Biochemist: The target is a hemerythrin-like metal-binding domain-containing protein from an unclassified Clostridium.

Target sequence: MNKIEWNENLSIGNYAIDEQHKELINLINDVVEVLKQKEYTFSNLLNVVYRLDEYVENHLIYEEILMDKVFYPGKAEHVRQHDVARKKIDEINVFEEESFEERFLMDTLVWLVNWLVNHIMNTDKLLEQYL

Starting minibinder: GEEVEEEVDLILRIIRFISRRALRLVLELADNPEFRRIYRRLRKIVRGTRRIVRKARRHGHPRERLRRARILIEELRALLREIEEIRRETRRRQ

Backbone model:
Amino acid sequence: MNKIEWNENLSIGNYAIDEQHKELINLINDVVEVLKQKEYTFSNLLNVVYRLDEYVENHLIYEEILMDKVFYPGKAEHVRQHDVARKKIDEINVFEEESFEERFLMDTLVWLVNWLVNHIMNTDKLLEQYL
Amino acid sequence: GEEVEEEVDLILRIIRFISRRALRLVLELADNPEFRRIYRRLRKIVRGTRRIVRKARRHGHPRERLRRARILIEELRALLREIEEIRRETRRRQ
């Protein structure tokens, strides 16, 4: 998996949300970079995965609070998409027993990038019109 | 309403503060056989609390749900104390 690059096509025109999307991309790249190291330590991997997990939730709740404040009519579908991402992130189990696989984590990161791009382009742009 | 949102915000800040402290200590215990169990427990408590808080914002019975979230915060505090004790024992053996 190659480094993911921010590009202006992903901008929704809201500074705070755009900055959070950039940081999500940076955190995904941080996990990928650790996995590419020949001899990464468990603590290094755990730290970056935990930070990604924490920031995903922080970002999702930020958008949900905004949706409540503006009485966004598309809230139910938007939150449903957030819950899909939450469930996928719940499946990350870095060192749960003998079942940890780097390939599974990498596949989850690929999935998350695709989810994020589609969510931005098809859902967050609709929300921005009400902000 | 606003009281619920203020308590949600407080709970999330407390979870973040305690869990980051706990994580930092857990990472110092990489050689301890309890490491994986502690990390899994930490993650489970944090995610469980987030889930209850989301339900408090979305569904009925917000005061009951937030009371349950505070119980999980106490479990997180107890886990942090357990981690501190294990860390202290590890340092004595070195």
């Amino acid at each position: 998996m190659n480094k993911i690059e921010w590009n202006e096509n992903l901008s929704i025109g809201n500074y705070a949300i755009d900055e959070q999307h950039k940081e999500l991309i940076n955190l995904i790249n941080d996990v990928v970079e650790v996995l590419k190291q020949k001899e990464y330590t468990f603590s290094n991997l755990l730290n970056v995965v935990y930070r990604l997990d924490e920031y995903v939730e922080n970002h999702l709740i930020y958008e949900e609070i905004l949706m409540d404040k503006v009485f966004y009519p598309g809230k139910a579908e938007h939150v449903r998409q957030h819950d899909v991402a939450r469930k996928k992130i719940d499946e990350i189990n870095v060192f749960e027993e003998e079942s940890f696989e780097e390939r599974f984590l990498m596949d989850t990161l690929v999935w998350l990038v695709n989810w994020l791009v589609n969510h931005i382009m098809n859902t967050d742009k609709l929300l921005e019109q009400y902000l | 309403g606003e009281e619920v949102e203020e308590e949600v915000d407080l709970i999330l800040r407390i979870i973040r503060f305690i869990s980051r402290r706990a994580l930092r200590l857990v990472l110092e215990l990489a050689d301890n056989p309890e490491f994986r169990r502690i990390y899994r427990r930490l993650r489970k408590i944090v995610r469980g609390t987030r889930r209850i808080v989301r339900k408090a914002r979305r569904h009925g019975h917000p005061r009951e749900r937030l009371r349950r979230a505070r119980i999980l915060i106490e479990e997180l505090r107890a886990l942090l104390r357990e981690i501190e004790e294990i860390r202290r024992e590890t340092r004595r053996r070195q």

Structural biologist: All structures and changes in binding here are computer predictions, not laboratory measurements.

Biochemist: What does the binder mutation R50E do?

Structural biologist: R50, on helix 2, forms a salt bridge with target D53 and lies against E57. With glutamate there, the model finds binding far less likely and cannot place the binder reliably. The acidic patch probably repels the new negative charge. The starting design remains our reference, the best so far.

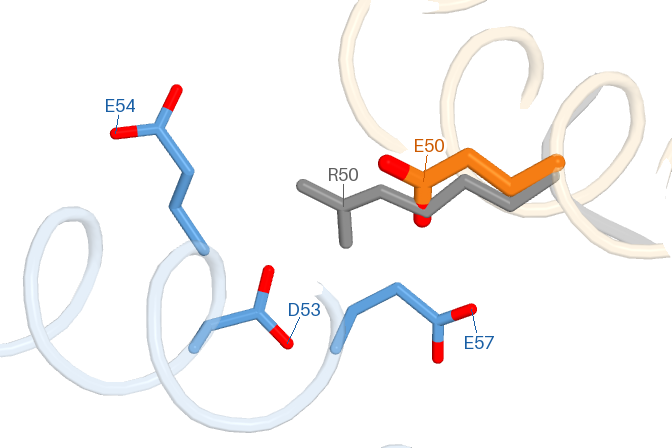
R50E overlaid on the reference pose, with the old side chain gray, the new one orange and target D53, E54 and E57 blue. These views use one predicted model apiece and draw its polar contacts as dashes; only those that persist from model to model count as bonds in the text.

Biochemist: And R50K, at the same position?

Structural biologist: This variant is less likely to bind, by the model. Lysine still touches target E57, but pairs with E54 instead of D53 and hydrogen-bonds to N58. Positive charge alone seems insufficient, so arginine's reach and broad tip may matter.

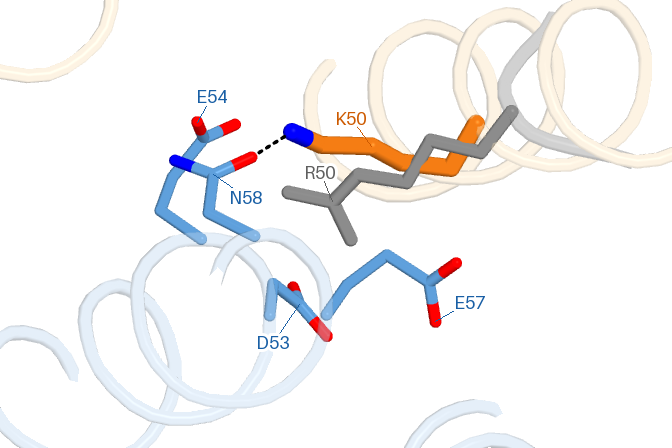
R50K with target D53, E54, E57 and N58.

Biochemist: What about Y39E?

Structural biologist: Y39, on helix 2, rests against target L46. The predicted chance of binding falls sharply, and no dependable arrangement of the two proteins emerges. A short, charged side chain is presumably a poor substitute for an aromatic ring beside leucine.

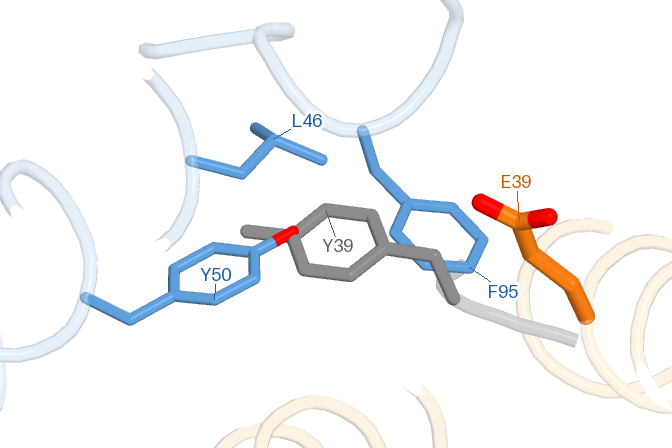
Y39E with target L46, Y50 and F95.

Biochemist: How do R43F and R58K fare together?

Structural biologist: Both sit on helix 2. R43 hydrogen-bonds to the target backbone at I89 and I92, while R58 bridges to target E64 and D83, near the like-charged R86. The model rates the pair much less likely to bind. F43 lies against target Y50 and D53, and K58 only grazes E64 and V79. Losing the polar contacts is a plausible cause, but neither mutation can be singled out.

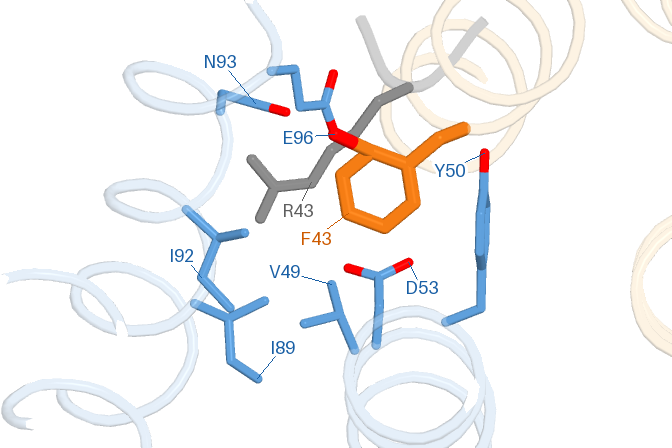
R43F amid target residues including Y50, D53, I89 and I92.

Biochemist: What happens with F35A?

Structural biologist: F35, on helix 2, touches target L46. Binding is predicted to be about as likely as before, so the reference stands. Alanine makes no lasting contact, while binder Y39 and R40 pick up contacts with target F95, which may compensate.

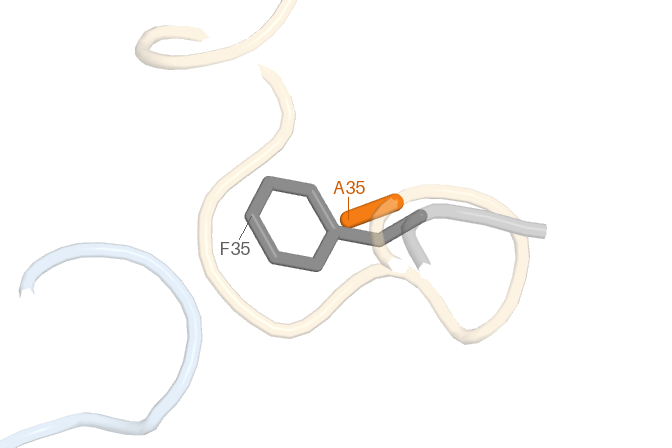
F35A, with the old binder overlaid on the new pose and no target residue close enough to draw.

Biochemist: And R16Y, on helix 1?

Structural biologist: R16 lies against target E54 and hydrogen-bonds to N58. The variant comes out less likely to bind in the model. Tyrosine keeps the E54 contact but loses the hydrogen bond, and binder R50 loses its bridge to target D53. Those losses may outweigh the contacts gained elsewhere.

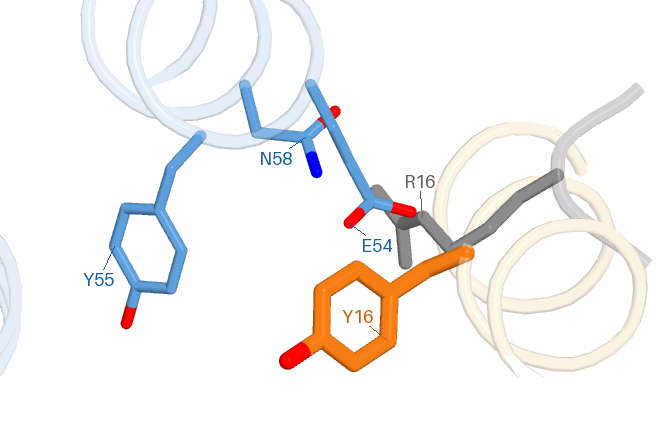
R16Y with target E54, Y55 and N58.

Biochemist: What comes of combining I14E and S19H?

Structural biologist: On helix 1, I14 has no regular partner on the target, and S19 hydrogen-bonds to target Y50. The model makes this variant more likely to bind, and it becomes the reference. E14 stays off the target, and H19 brushes Y50 and E54. Binder R20, V26 and R43 gain packing against target E54, L46 and Y50 respectively, though binder Y39 leaves L46. The interface may settle better overall, but the two mutations' effects cannot be separated.

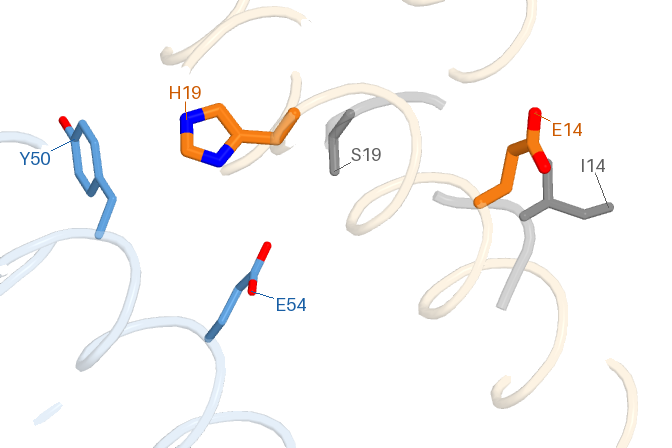
S19H and I14E, shown with target Y50 and E54.

Biochemist: From that reference, what does R40K do?

Structural biologist: R40, on helix 2, touches E96 in a target loop. The modelled likelihood of binding hardly moves, and arginine stays. Lysine forms a salt bridge with E96 and also lies along target V94 and F95. Either long, positive side chain seems to serve, and extra contacts need not bring a gain.

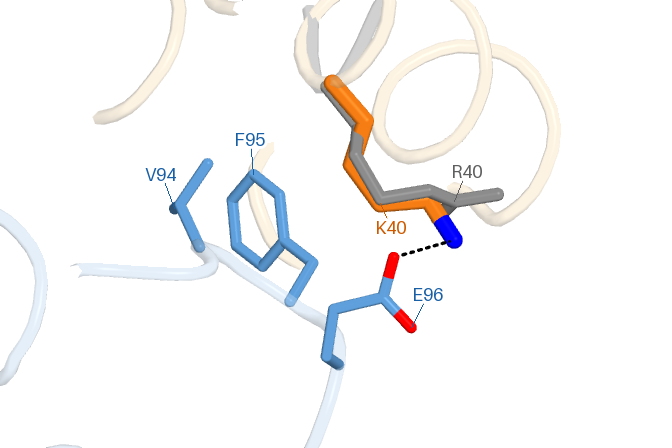
R40K with target V94, F95 and E96.

Biochemist: What about L25I?

Structural biologist: L25, on helix 1, makes no persistent contact with the target. This variant is more likely to bind, according to the model, and is carried forward as the reference. Isoleucine also stays off the target, but binder L23, L27 and Y39 gain contacts with target L46, while binder R20 loses its bridge to E54. A shift in helix packing is conceivable, though the residue's own contacts explain nothing.

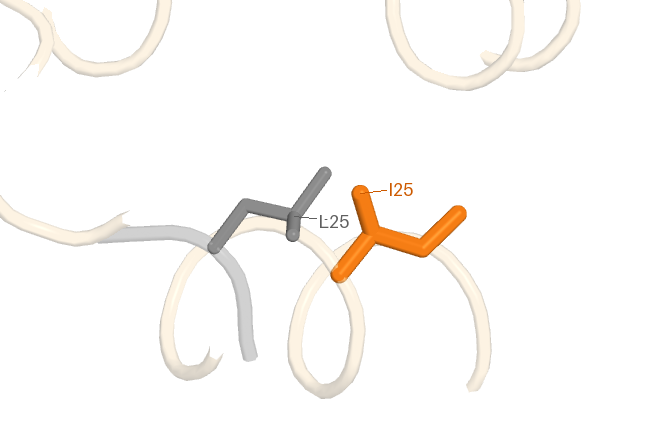
L25I, with no target residue near enough to show.

Biochemist: How does R47I compare?

Structural biologist: R47, on helix 2, bridges to target D53 and D90, hydrogen-bonds to the backbone of R86 and touches I89. Predicted binding becomes far less likely. Isoleucine retains only a packing contact with D90, and binder H19 loses packing too. A short hydrocarbon cannot link acidic groups, which probably accounts for the drop.

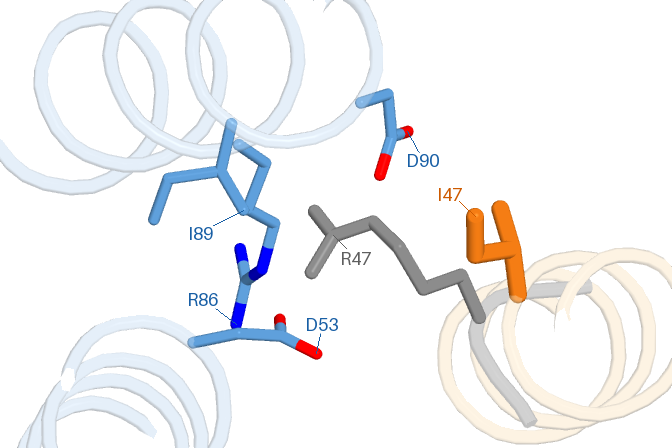
R47I with target D53, R86, I89 and D90.

Biochemist: And R51N, a turn along the helix?

Structural biologist: In the reference, R51 has a salt bridge to target D90. The model sees essentially no difference, so the mutation is not kept. Asparagine has no consistent target partner. The bridge appears dispensable, perhaps because binder R47 also engages D90.

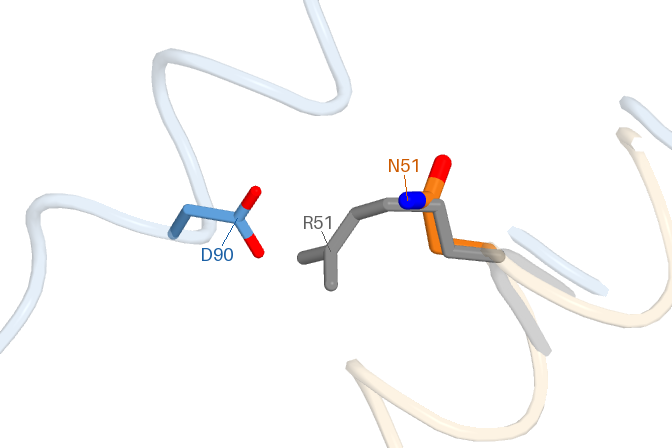
R51N with target D90.

Biochemist: What does V26W do?

Structural biologist: V26, on helix 1, nestles against target F42 and L46. With tryptophan, the design is much less likely to bind, by the model. Its placement is too uncertain to read contacts from, but the large ring may not fit where valine does.

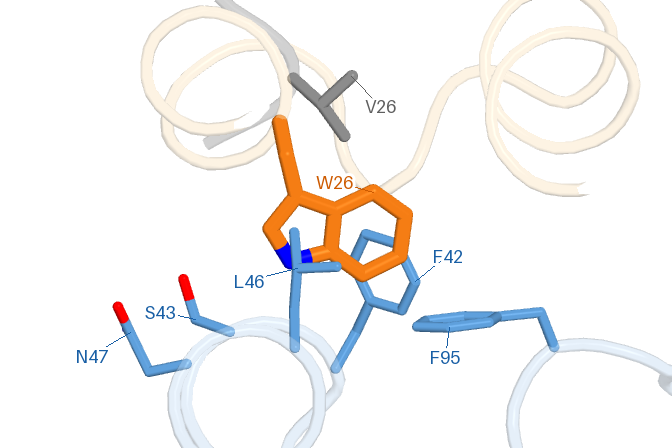
V26W overlaid on the reference pose, with target F42, S43, L46, N47 and F95.

Biochemist: And V26D together with R57Q?

Structural biologist: V26 has those same hydrophobic partners, while R57, on helix 2, touches target I65 and bridges to D68. The computed chance of binding drops steeply, with no trustworthy pose. Putting charge against a hydrophobic patch could be responsible, as could removing the salt bridge, or both.

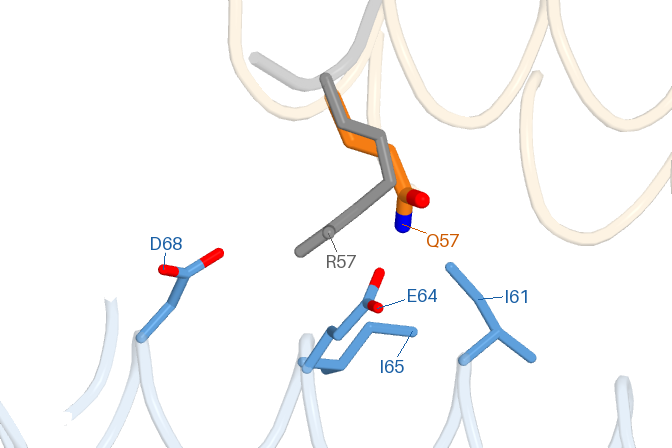
R57Q overlaid on the reference pose, with target I61, E64, I65 and D68.

Biochemist: What happens with L27P?

Structural biologist: L27, on helix 1, sits against target S43 and L46. The model judges the variant less likely to bind. Proline only skims target S43 and N47, and binder H19 and L23 lose some packing. Lacking a backbone amide hydrogen, proline may distort the helix as well as cover less surface.

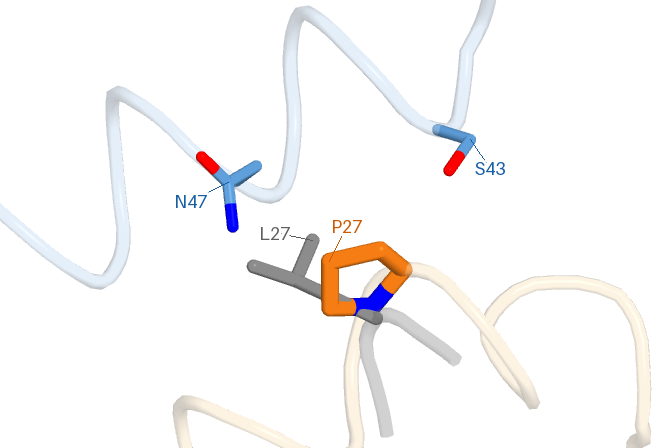
L27P, with the old binder overlaid on the new pose beside target S43 and N47.

Biochemist: And L27I, replacing that same leucine?

Structural biologist: Binding is about equally likely in the prediction, and leucine stays. Isoleucine touches target S43 and L46 only lightly. Close packing here therefore seems optional, which suggests that proline's cost comes more from its backbone.

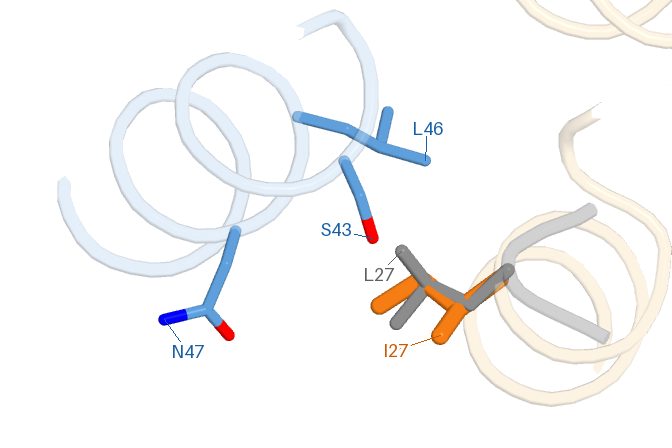
L27I with target S43, L46 and N47.

Biochemist: What about A30T?

Structural biologist: A30, in the loop after helix 1, contacts target F42. The predicted chance of binding is much the same, leaving the reference unchanged. Threonine makes glancing contact with target F42 and S43, so this spot seems to tolerate another small side chain.

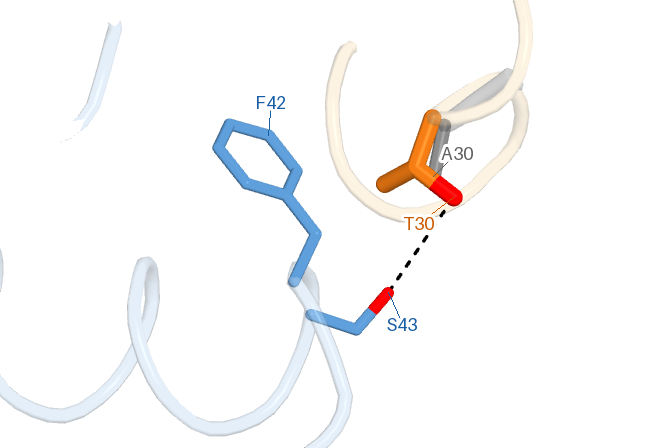
A30T with target F42 and S43.

Biochemist: How does Y39F fare?

Structural biologist: Y39 now rests against target L46 and F95. Removing its hydroxyl leaves the design less likely to bind, by the model. The ring contacts target Y50 instead, and binder H19 loses contacts with target D53 and E54. The hydroxyl may help position the ring, although it shows no hydrogen bond to the target in the reference.

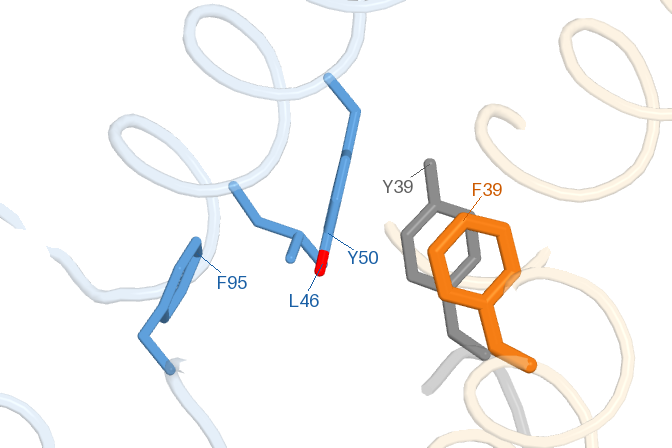
Y39F with target L46, Y50 and F95.

Biochemist: And L23F?

Structural biologist: L23, on helix 1, lies against target L46 and Y50. The model finds this variant more likely to bind, and it becomes the reference. Phenylalanine keeps both contacts and adds target N47. Its broader, flat side chain probably covers this stretch of target helix more fully.

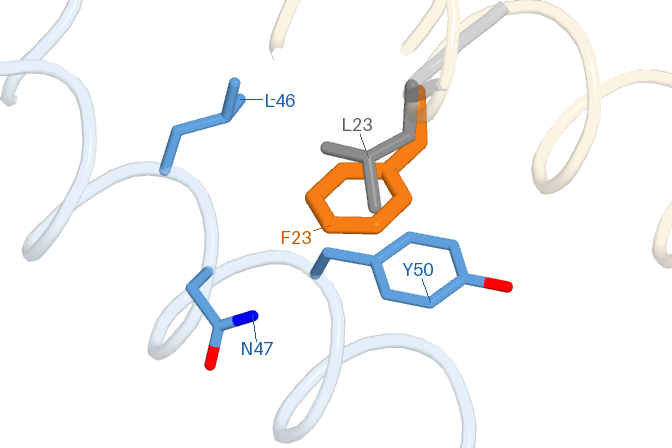
L23F with target L46, N47 and Y50.

Biochemist: Which design is best overall?

Structural biologist: The one carrying I14E, S19H, L23F and L25I. It is predicted to be far more likely to bind than the starting design, and its interface is modelled with confidence.

Its sequence: GEEVEEEVDLILREIRFIHRRAFRIVLELADNPEFRRIYRRLRKIVRGTRRIVRKARRHGHPRERLRRARILIEELRALLREIEEIRRETRRRQ

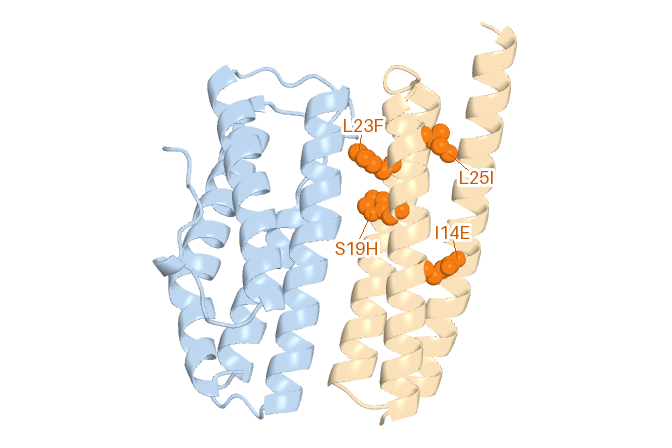
The whole final complex, with the target pale blue, the binder pale orange and side chains that differ from the start as orange spheres.

Biochemist: So what does this target want from a binder?

Structural biologist: The predictions favor two kinds of surface. One is a row of arginines on helix 2, facing the target's acidic residues. The clearest cases are R47, linking target D53 and D90, and R50, beside target D53, E54 and E57, where even lysine falls short. Binder R43, R57 and R58 extend this network, but their importance is less certain because each changes only alongside another mutation.

The other is a fitted, largely hydrophobic surface over target F42, L46, Y50 and F95. Here the predictions favor phenylalanine at binder position 23, a compact valine at 26 and tyrosine at 39. They also favor H19 and E14 as a pair, and I25, even though E14 and I25 lie off the interface.

Binder positions 30, 35, 40 and 51 each tolerate the substitution tried, and 27 accepts isoleucine. The predictions argue against acidic residues at 39 or 50, tryptophan at 26, proline at 27, removing the hydroxyl of Y39, and trading the polar contacts of R16 or R47 for packing alone.